The target is the His-Xaa-Ser system protein HxsD, from Pseudomonadota.

Target sequence: MGTETAVTFDANVFSLETVKRALYRCSDQSQFDITSEGGAITVTFSAIDPDGLADKIRNEVLDQDLRDTLSKETANVRTLILANAFSDTGLIR

Starting minibinder: SIKNLPPKEKDKAIKQILLPLNAGLMILIAPKIKEAKKEIDKQDDKMSEKEKAEKKMKVKDFYFEKADNIMIKLYHIMMQ

In silico complex, binder last:
Amino acid sequence: MGTETAVTFDANVFSLETVKRALYRCSDQSQFDITSEGGAITVTFSAIDPDGLADKIRNEVLDQDLRDTLSKETANVRTLILANAFSDTGLIR
Amino acid sequence: SIKNLPPKEKDKAIKQILLPLNAGLMILIAPKIKEAKKEIDKQDDKMSEKEKAEKKMKVKDFYFEKADNIMIKLYHIMMQ
């Protein structure tokens, strides 16, 4: 039987959506409860190795924050690429 | 050198390097996305227009995620 454990993230540093996306990548390892209140995002789970999963969750959230930052800051380039790739002529005026 | 920066400043400097690299990598993968779109469009009698659109979005997500994962690997190498 696993131990219930919580990991907390500063909501001013990480968005709730970032934490959700990171947990989705871990969804085969546990059932996660997420609460957001008081400037903190708390992830609660049960695991046989709670410290190991907590470390994995922290790493996944950091990686997801980088993904989200890259996506946001290159959004216009990505839109241009899609418009060009899906144009029949390959031209955008 | 970036190696000698404190962790907070090193993180910021690395991210400022990664942004233009990621944009450049997106430009390099654009022909692959275009080629995959052409292959999906060849399926005229096998897929509806809705199914084609869904498959094209999955192809885009695959290549953009692949590019982002390369940047994550570079970030960890550079933070060492």
């Amino acid at each position: 039987m696993g131990t219930e454990t919580a990991v907390t993230f500063d909501a001013n540093v990480f968005s709730l959506e970032t934490v959700k996306r990171a947990l989705y990548r871990c969804s085969d390892q546990s059932q996660f409860d997420i609460t957001s209140e008081g400037g903190a995002i708390t992830v609660t789970f049960s695991a046989i190795d709670p410290d190991g999963l907590a470390d994995k969750i922290r790493n996944e959230v950091l990686d997801q924050d980088l993904r989200d930052t890259l996506s946001k800051e290159t959004a216009n380039v990505r839109t241009l690429i899609l418009a060009n790739a899906f144009s029949d002529t390959g031209l955008i005026r | 050198s970036i190696k000698n920066l404190p962790p907070k400043e090193k993180d910021k400097a690395i991210k400022q390097i990664l942004l233009p690299l990621n944009a450049g990598l997106m430009i390099l993968i654009a022909p692959k996305i275009k080629e995959a779109k052409k292959e999906i469009d060849k399926q005229d009698d096998k897929m509806s227009e809705k199914e084609k659109a869904e498959k094209k979005m999955k192809v885009k997500d695959f290549y953009f995620e692949k590019a982002d994962n390369i940047m994550i690997k570079l970030y960890h190498i550079m933070m060492q």

Every structure and outcome here is a computational prediction, not a measurement.

Q: In the starting binder, our first baseline, N22 on helix 1 rests against target L70, and H76 on helix 2 hydrogen-bonds to target D63. Would N22V with H76N improve predicted binding?

A: No, it is a large setback. The design has no reliable docking position. Both mutations change hydrogen-bonding groups, but we cannot divide the blame from this pair alone.

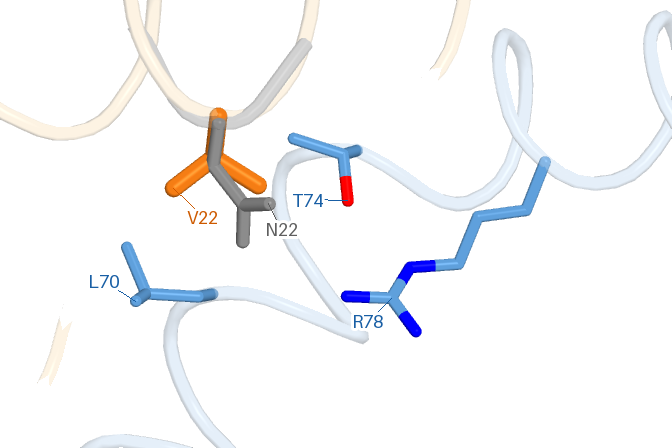
N22V beside target L70, T74 and R78, with the old side chain gray, the new one orange and target residues blue. In every panel, a dashed line is a polar contact in that particular model; some don't hold up in repeat predictions, and the text doesn't count them.

Q: Binder F64, on helix 2, lies against target R78 and L82. Can F64I, joined by H76Y at the bond to target D63, out-bind the baseline in the prediction?

A: No, it falls far short, with no convincing placement. Isoleucine lacks the broad ring and tyrosine may not fit the bond to D63; either could be responsible.

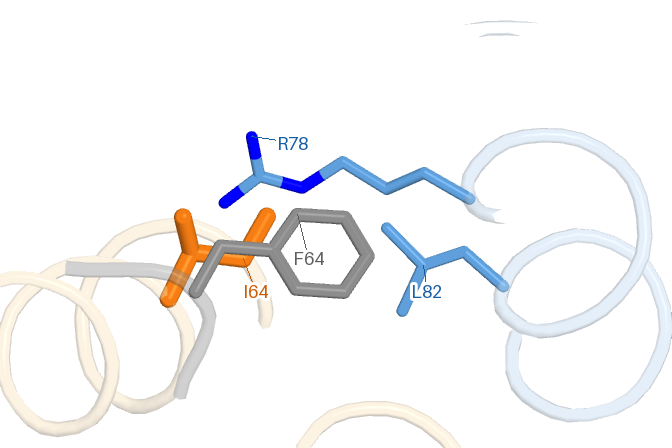
F64I with target R78 and L82.

Q: Binder L18, on helix 1, only grazes target L66 and L70. Will L18H let the modelled binder engage more strongly?

A: No, much less strongly, and its position becomes uncertain. Even at a light contact, a polar ring probably sits poorly beside these two leucines.

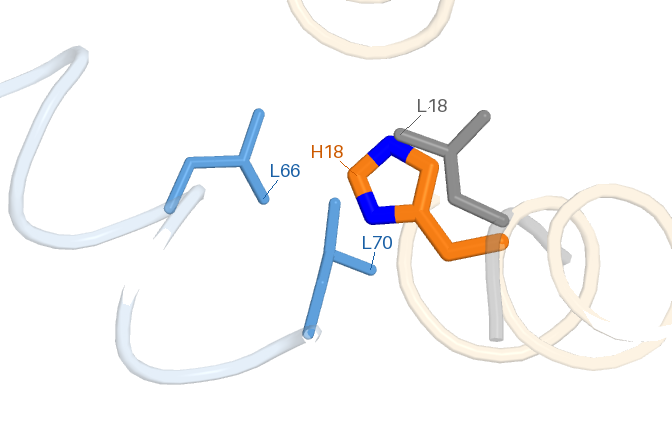
L18H overlaid on the baseline pose, near target L66 and L70.

Q: Binder L19, on helix 1, meets target L70 and E73, while binder I72, on helix 2, nestles among target D63, L66 and R67. Would L19N with I72E tighten or loosen the predicted grip?

A: Loosen it greatly, leaving no dependable complex. Two greasy side chains turn polar, and the glutamate may also be repelled by D63.

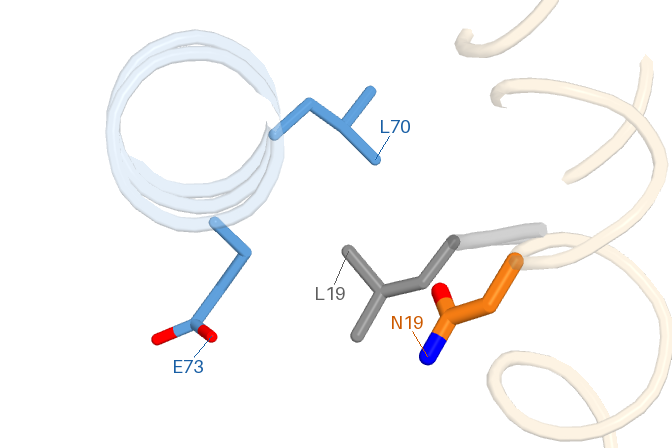
L19N overlaid on the baseline pose, near target L70 and E73.

Q: Binder A53, on helix 2, makes no lasting contact with the target. Would swapping the baseline for the A53F design improve computed binding?

A: Yes, an improvement, and A53F joins the baseline. F53 has no consistent partner either, but binder M57 now meets target F86, while binder I33 and K34 ease off target A85. The bigger side chain may reseat this end of the binder, though the contacts do not establish why that helps.

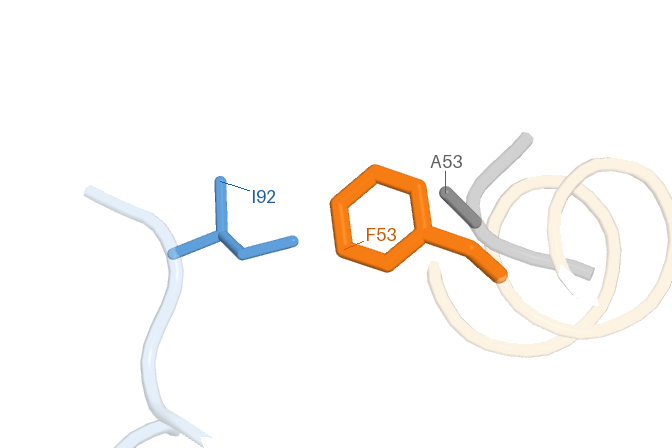
A53F with target I92.

Q: Binder I33, on helix 1, now just brushes target I81 and A85, and binder E65, on helix 2, forms a salt bridge with target R25. Is I33S with E65T expected to out-bind the baseline?

A: No, it falls far short, without a settled binding mode. Serine offers less nonpolar surface and threonine has no charge for R25, so both may contribute.

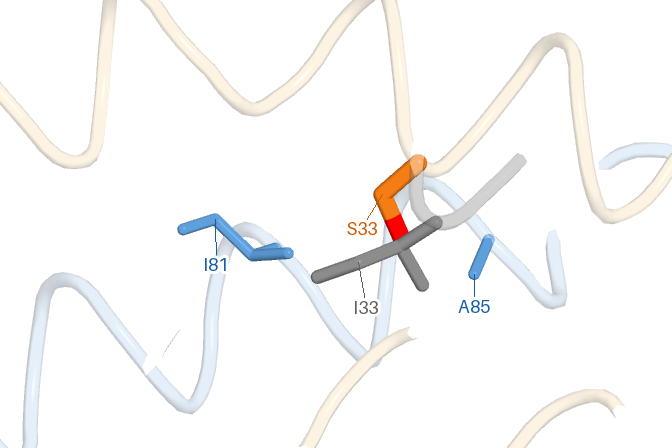
I33S beside target I81 and A85.

Q: Binder Y75, on helix 2, leans on target L66. Will Y75L, together with E65W at the bridge to target R25, strengthen the predicted engagement?

A: No, it becomes much weaker, and no trustworthy arrangement emerges. The lost charge, the bulk of tryptophan or the missing tyrosine ring could each matter.

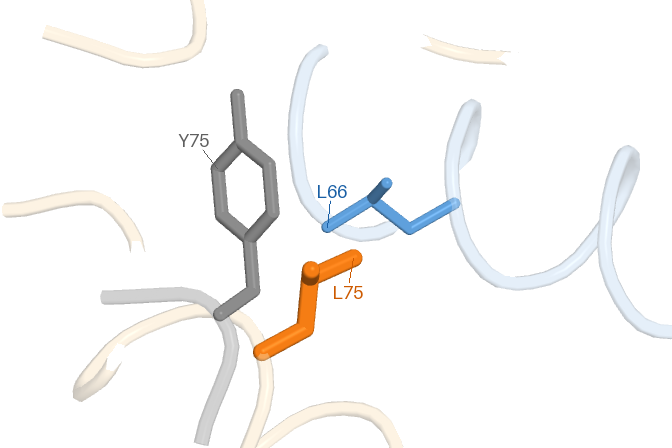
Y75L next to target L66.

Q: Binder I27, on helix 1, skims target V77 and I81. Would I27L tighten or loosen the modelled grip?

A: Neither, likely, so the baseline keeps I27. Leucine makes only a glancing contact with I81. This peripheral position seems indifferent to which of the two similar side chains it carries.

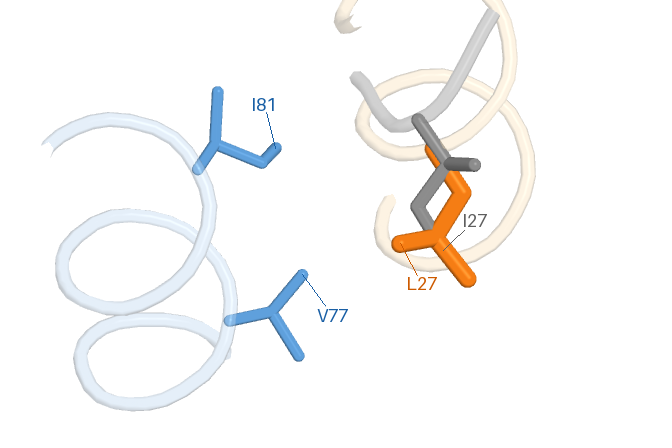
I27L with target V77 and I81.

Q: Return to binder H76 and its hydrogen bond to target D63. Would H76P improve predicted binding?

A: No, it is a severe setback, and the binder cannot be placed with any certainty. Proline cannot donate that bond, and it probably distorts the end of helix 2 as well.

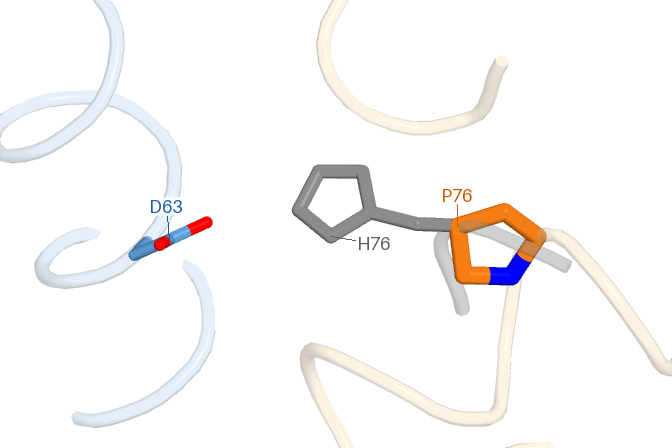
H76P overlaid on the baseline pose, near target D63.

Q: Binder M26, on helix 1, lies along target R78, and binder I72 touches target D63, L66 and R67. Can M26H with I72H beat the baseline's computed binding?

A: No, it trails by a wide margin and finds no clear seat. Rigid, polar histidine may be a poor substitute for a hydrophobic side chain at either site.

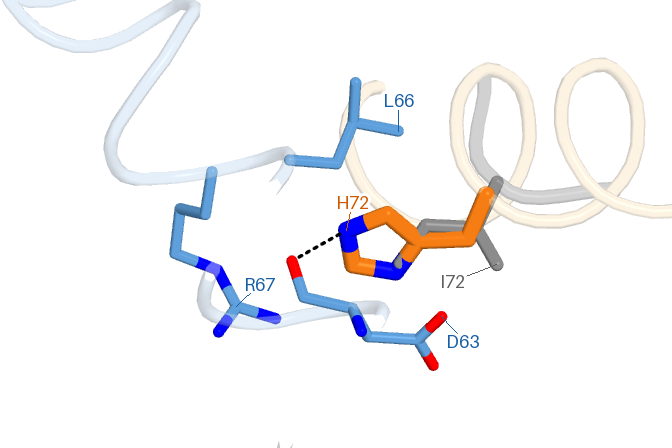
I72H among target D63, L66 and R67.

Q: Now take H76N alone, at the binder's hydrogen bond to target D63. Will the design be predicted to engage more strongly?

A: No, less strongly. N76 keeps no regular target contact, although binder N22 gains a hydrogen bond to target R78. Asparagine is probably too short to reach D63. The loss is milder than with N22V alongside, suggesting that N22V does harm too, though the baselines differ.

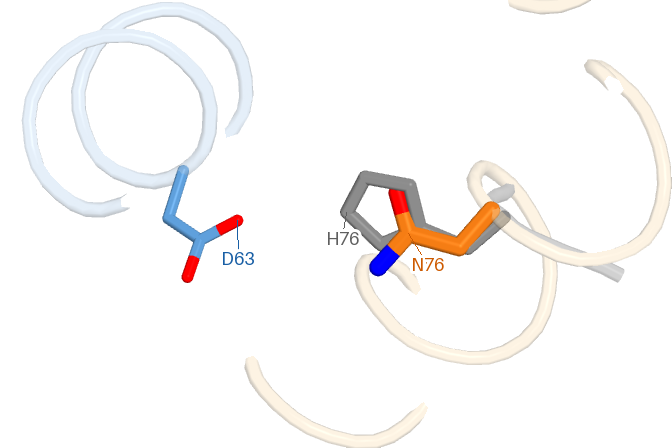
H76N with target D63.

Q: Binder I72 sits against target D63, L66 and R67. Would I72N by itself tighten or loosen the expected grip?

A: Loosen it sharply, with no credible docking left. Although two of its neighbours are charged, this position appears to need hydrocarbon against L66 and their carbon stems. That fits the designs carrying glutamate and histidine here.

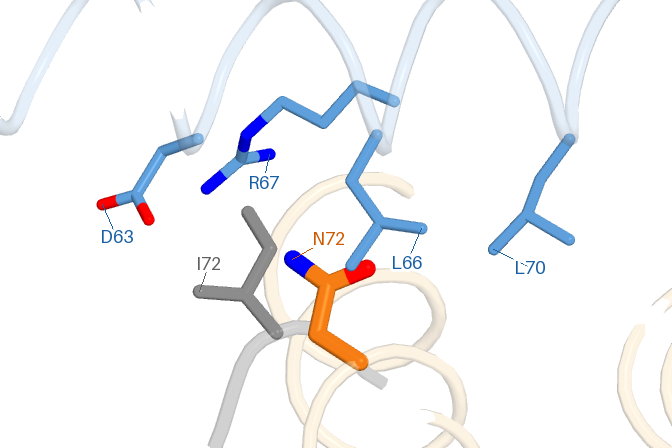
I72N among target D63, L66, R67 and L70.

Q: Binder E65 pairs with target R25. Would the single mutation E65V improve modelled binding?

A: No, a setback. Valine holds on to nothing on the target, though binder Y75 picks up target L62. The lost salt bridge is the likely cost, and probably part of the larger drops in the designs carrying E65T and E65W.

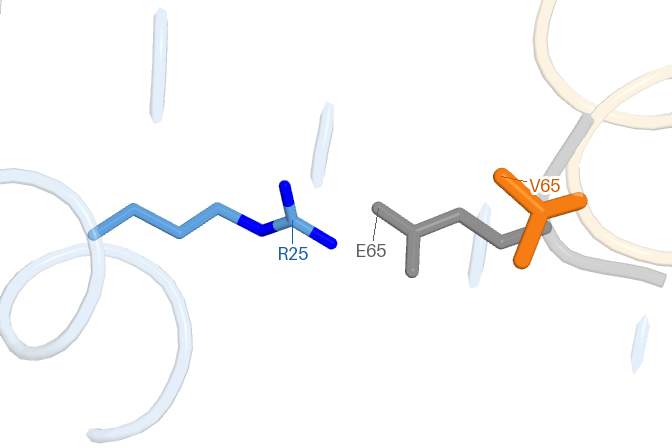
E65V beside target R25.

Q: Binder N22 touches target L70, and binder F64 now rests on target R78 and I81. Can N22L with F64D out-bind the baseline in the prediction?

A: No, it falls far short, and the complex is poorly defined. Aspartate might seem a match for R78, but it removes the ring and puts charge near hydrophobic I81. The share due to N22L is unknown.

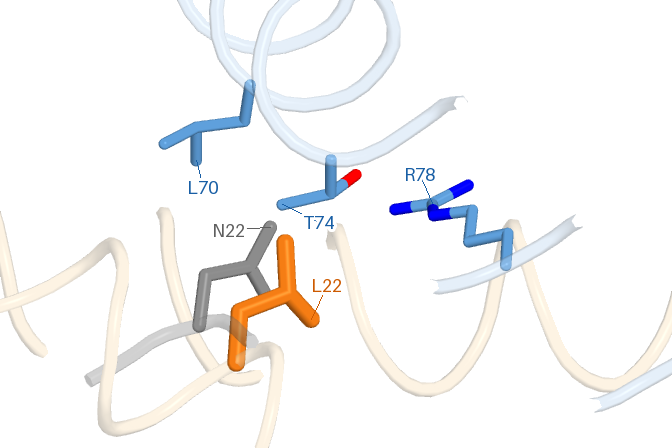
N22L with target L70, T74 and R78.

Q: Binder M26 and F64 both contact target R78, with F64 also reaching target I81. Will M26L with F64Y let the modelled binder engage more strongly?

A: Yes, more strongly, and both mutations join A53F in the baseline. L26 fits against target T74, V77 and R78, while Y64 stays against R78 and hydrogen-bonds to its backbone. Branched leucine may fill its space better, and tyrosine adds a hydroxyl while keeping the ring, but neither is tested alone.

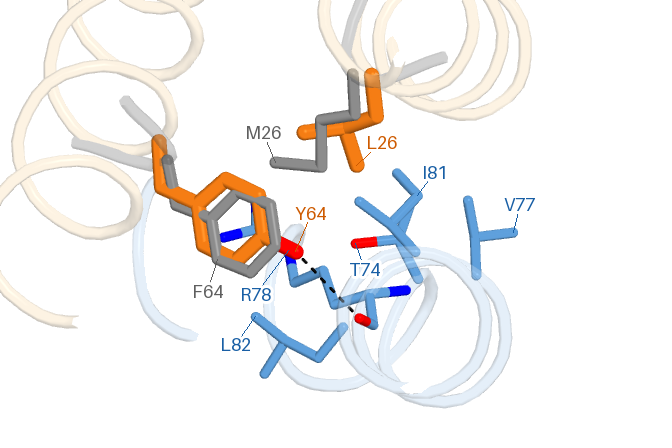
M26L and F64Y with target T74, V77, R78, I81 and L82.

Q: Binder L19 presses on target L70 and E73. Would L19I tighten or loosen the predicted grip?

A: Tighten it, so L19I enters the baseline. I19 keeps E73 but not L70, and binder L26 loses target T74. The side chain stays hydrophobic, yet these contacts do not explain the gain.

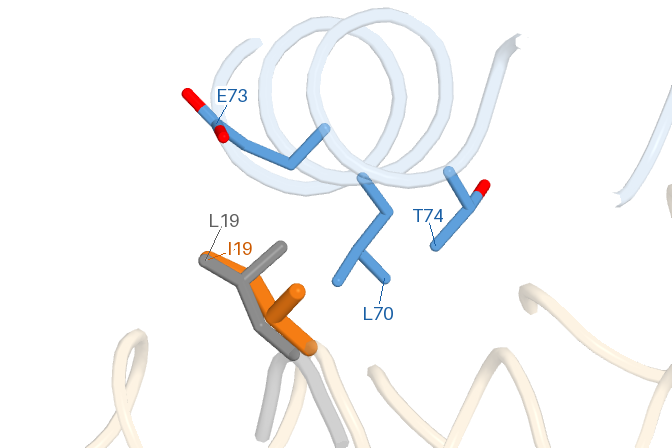
L19I beside target L70, E73 and T74.

Q: Binder Y75 now covers target L62 and L66. Would trading the baseline for the Y75R design improve computed binding?

A: No, it is a major setback, with no well-defined bound position. A charged side chain probably cannot replace an aromatic face against two leucines.

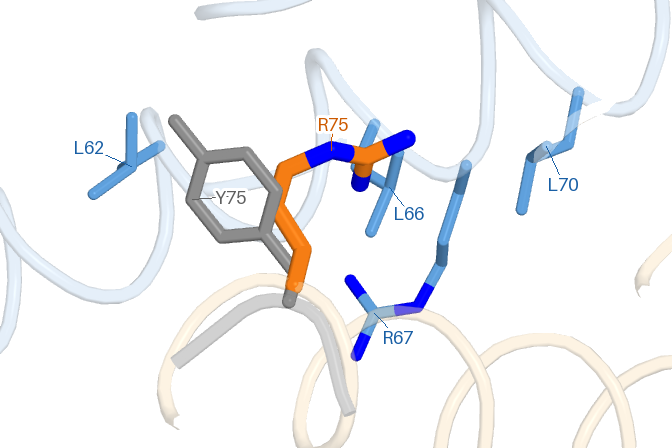
Y75R overlaid on the baseline pose, near target L62, L66, R67 and L70.

The best design overall carries L19I, M26L, A53F and F64Y, and is predicted to bind far better than the start, with a confidently modelled interface.

Final sequence: SIKNLPPKEKDKAIKQILIPLNAGLLILIAPKIKEAKKEIDKQDDKMSEKEKFEKKMKVKDFYYEKADNIMIKLYHIMMQ

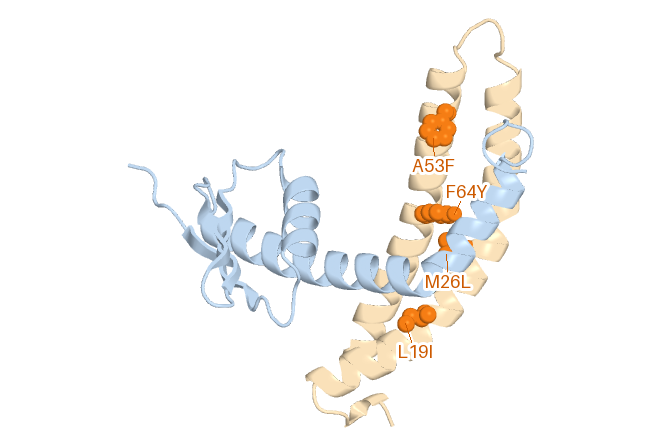
The final complex, with the target pale blue, the binder pale orange and the side chains changed by L19I, M26L, A53F and F64Y as orange spheres.

What does this target want? The predictions favor hydrophobic cover for target L62, L66 and L70, supplied by binder L18, M71, I72 and Y75. Further along, they favor binder I19 against target E73, and the binder pair L26 and Y64 around target V77 and R78. At the far end, binder I33, K37, K56 and M57 surround target F86, and in the final complex the bulky binder F53 reaches target L91.

They also favor specific polar partners: binder H76 for target D63 and binder E65 for target R25. Binder D68 and N22 give target R78 a salt bridge and a hydrogen bond, though neither is mutated alone.

The changes to avoid, by these predictions, are polar or charged side chains at binder positions 18, 72 and 75, loss of the acid at 65, and asparagine or proline at 76. Removing the ring at 64, replacing N22, or making 19, 26 or 33 polar also looks risky, but that evidence comes only from paired mutations.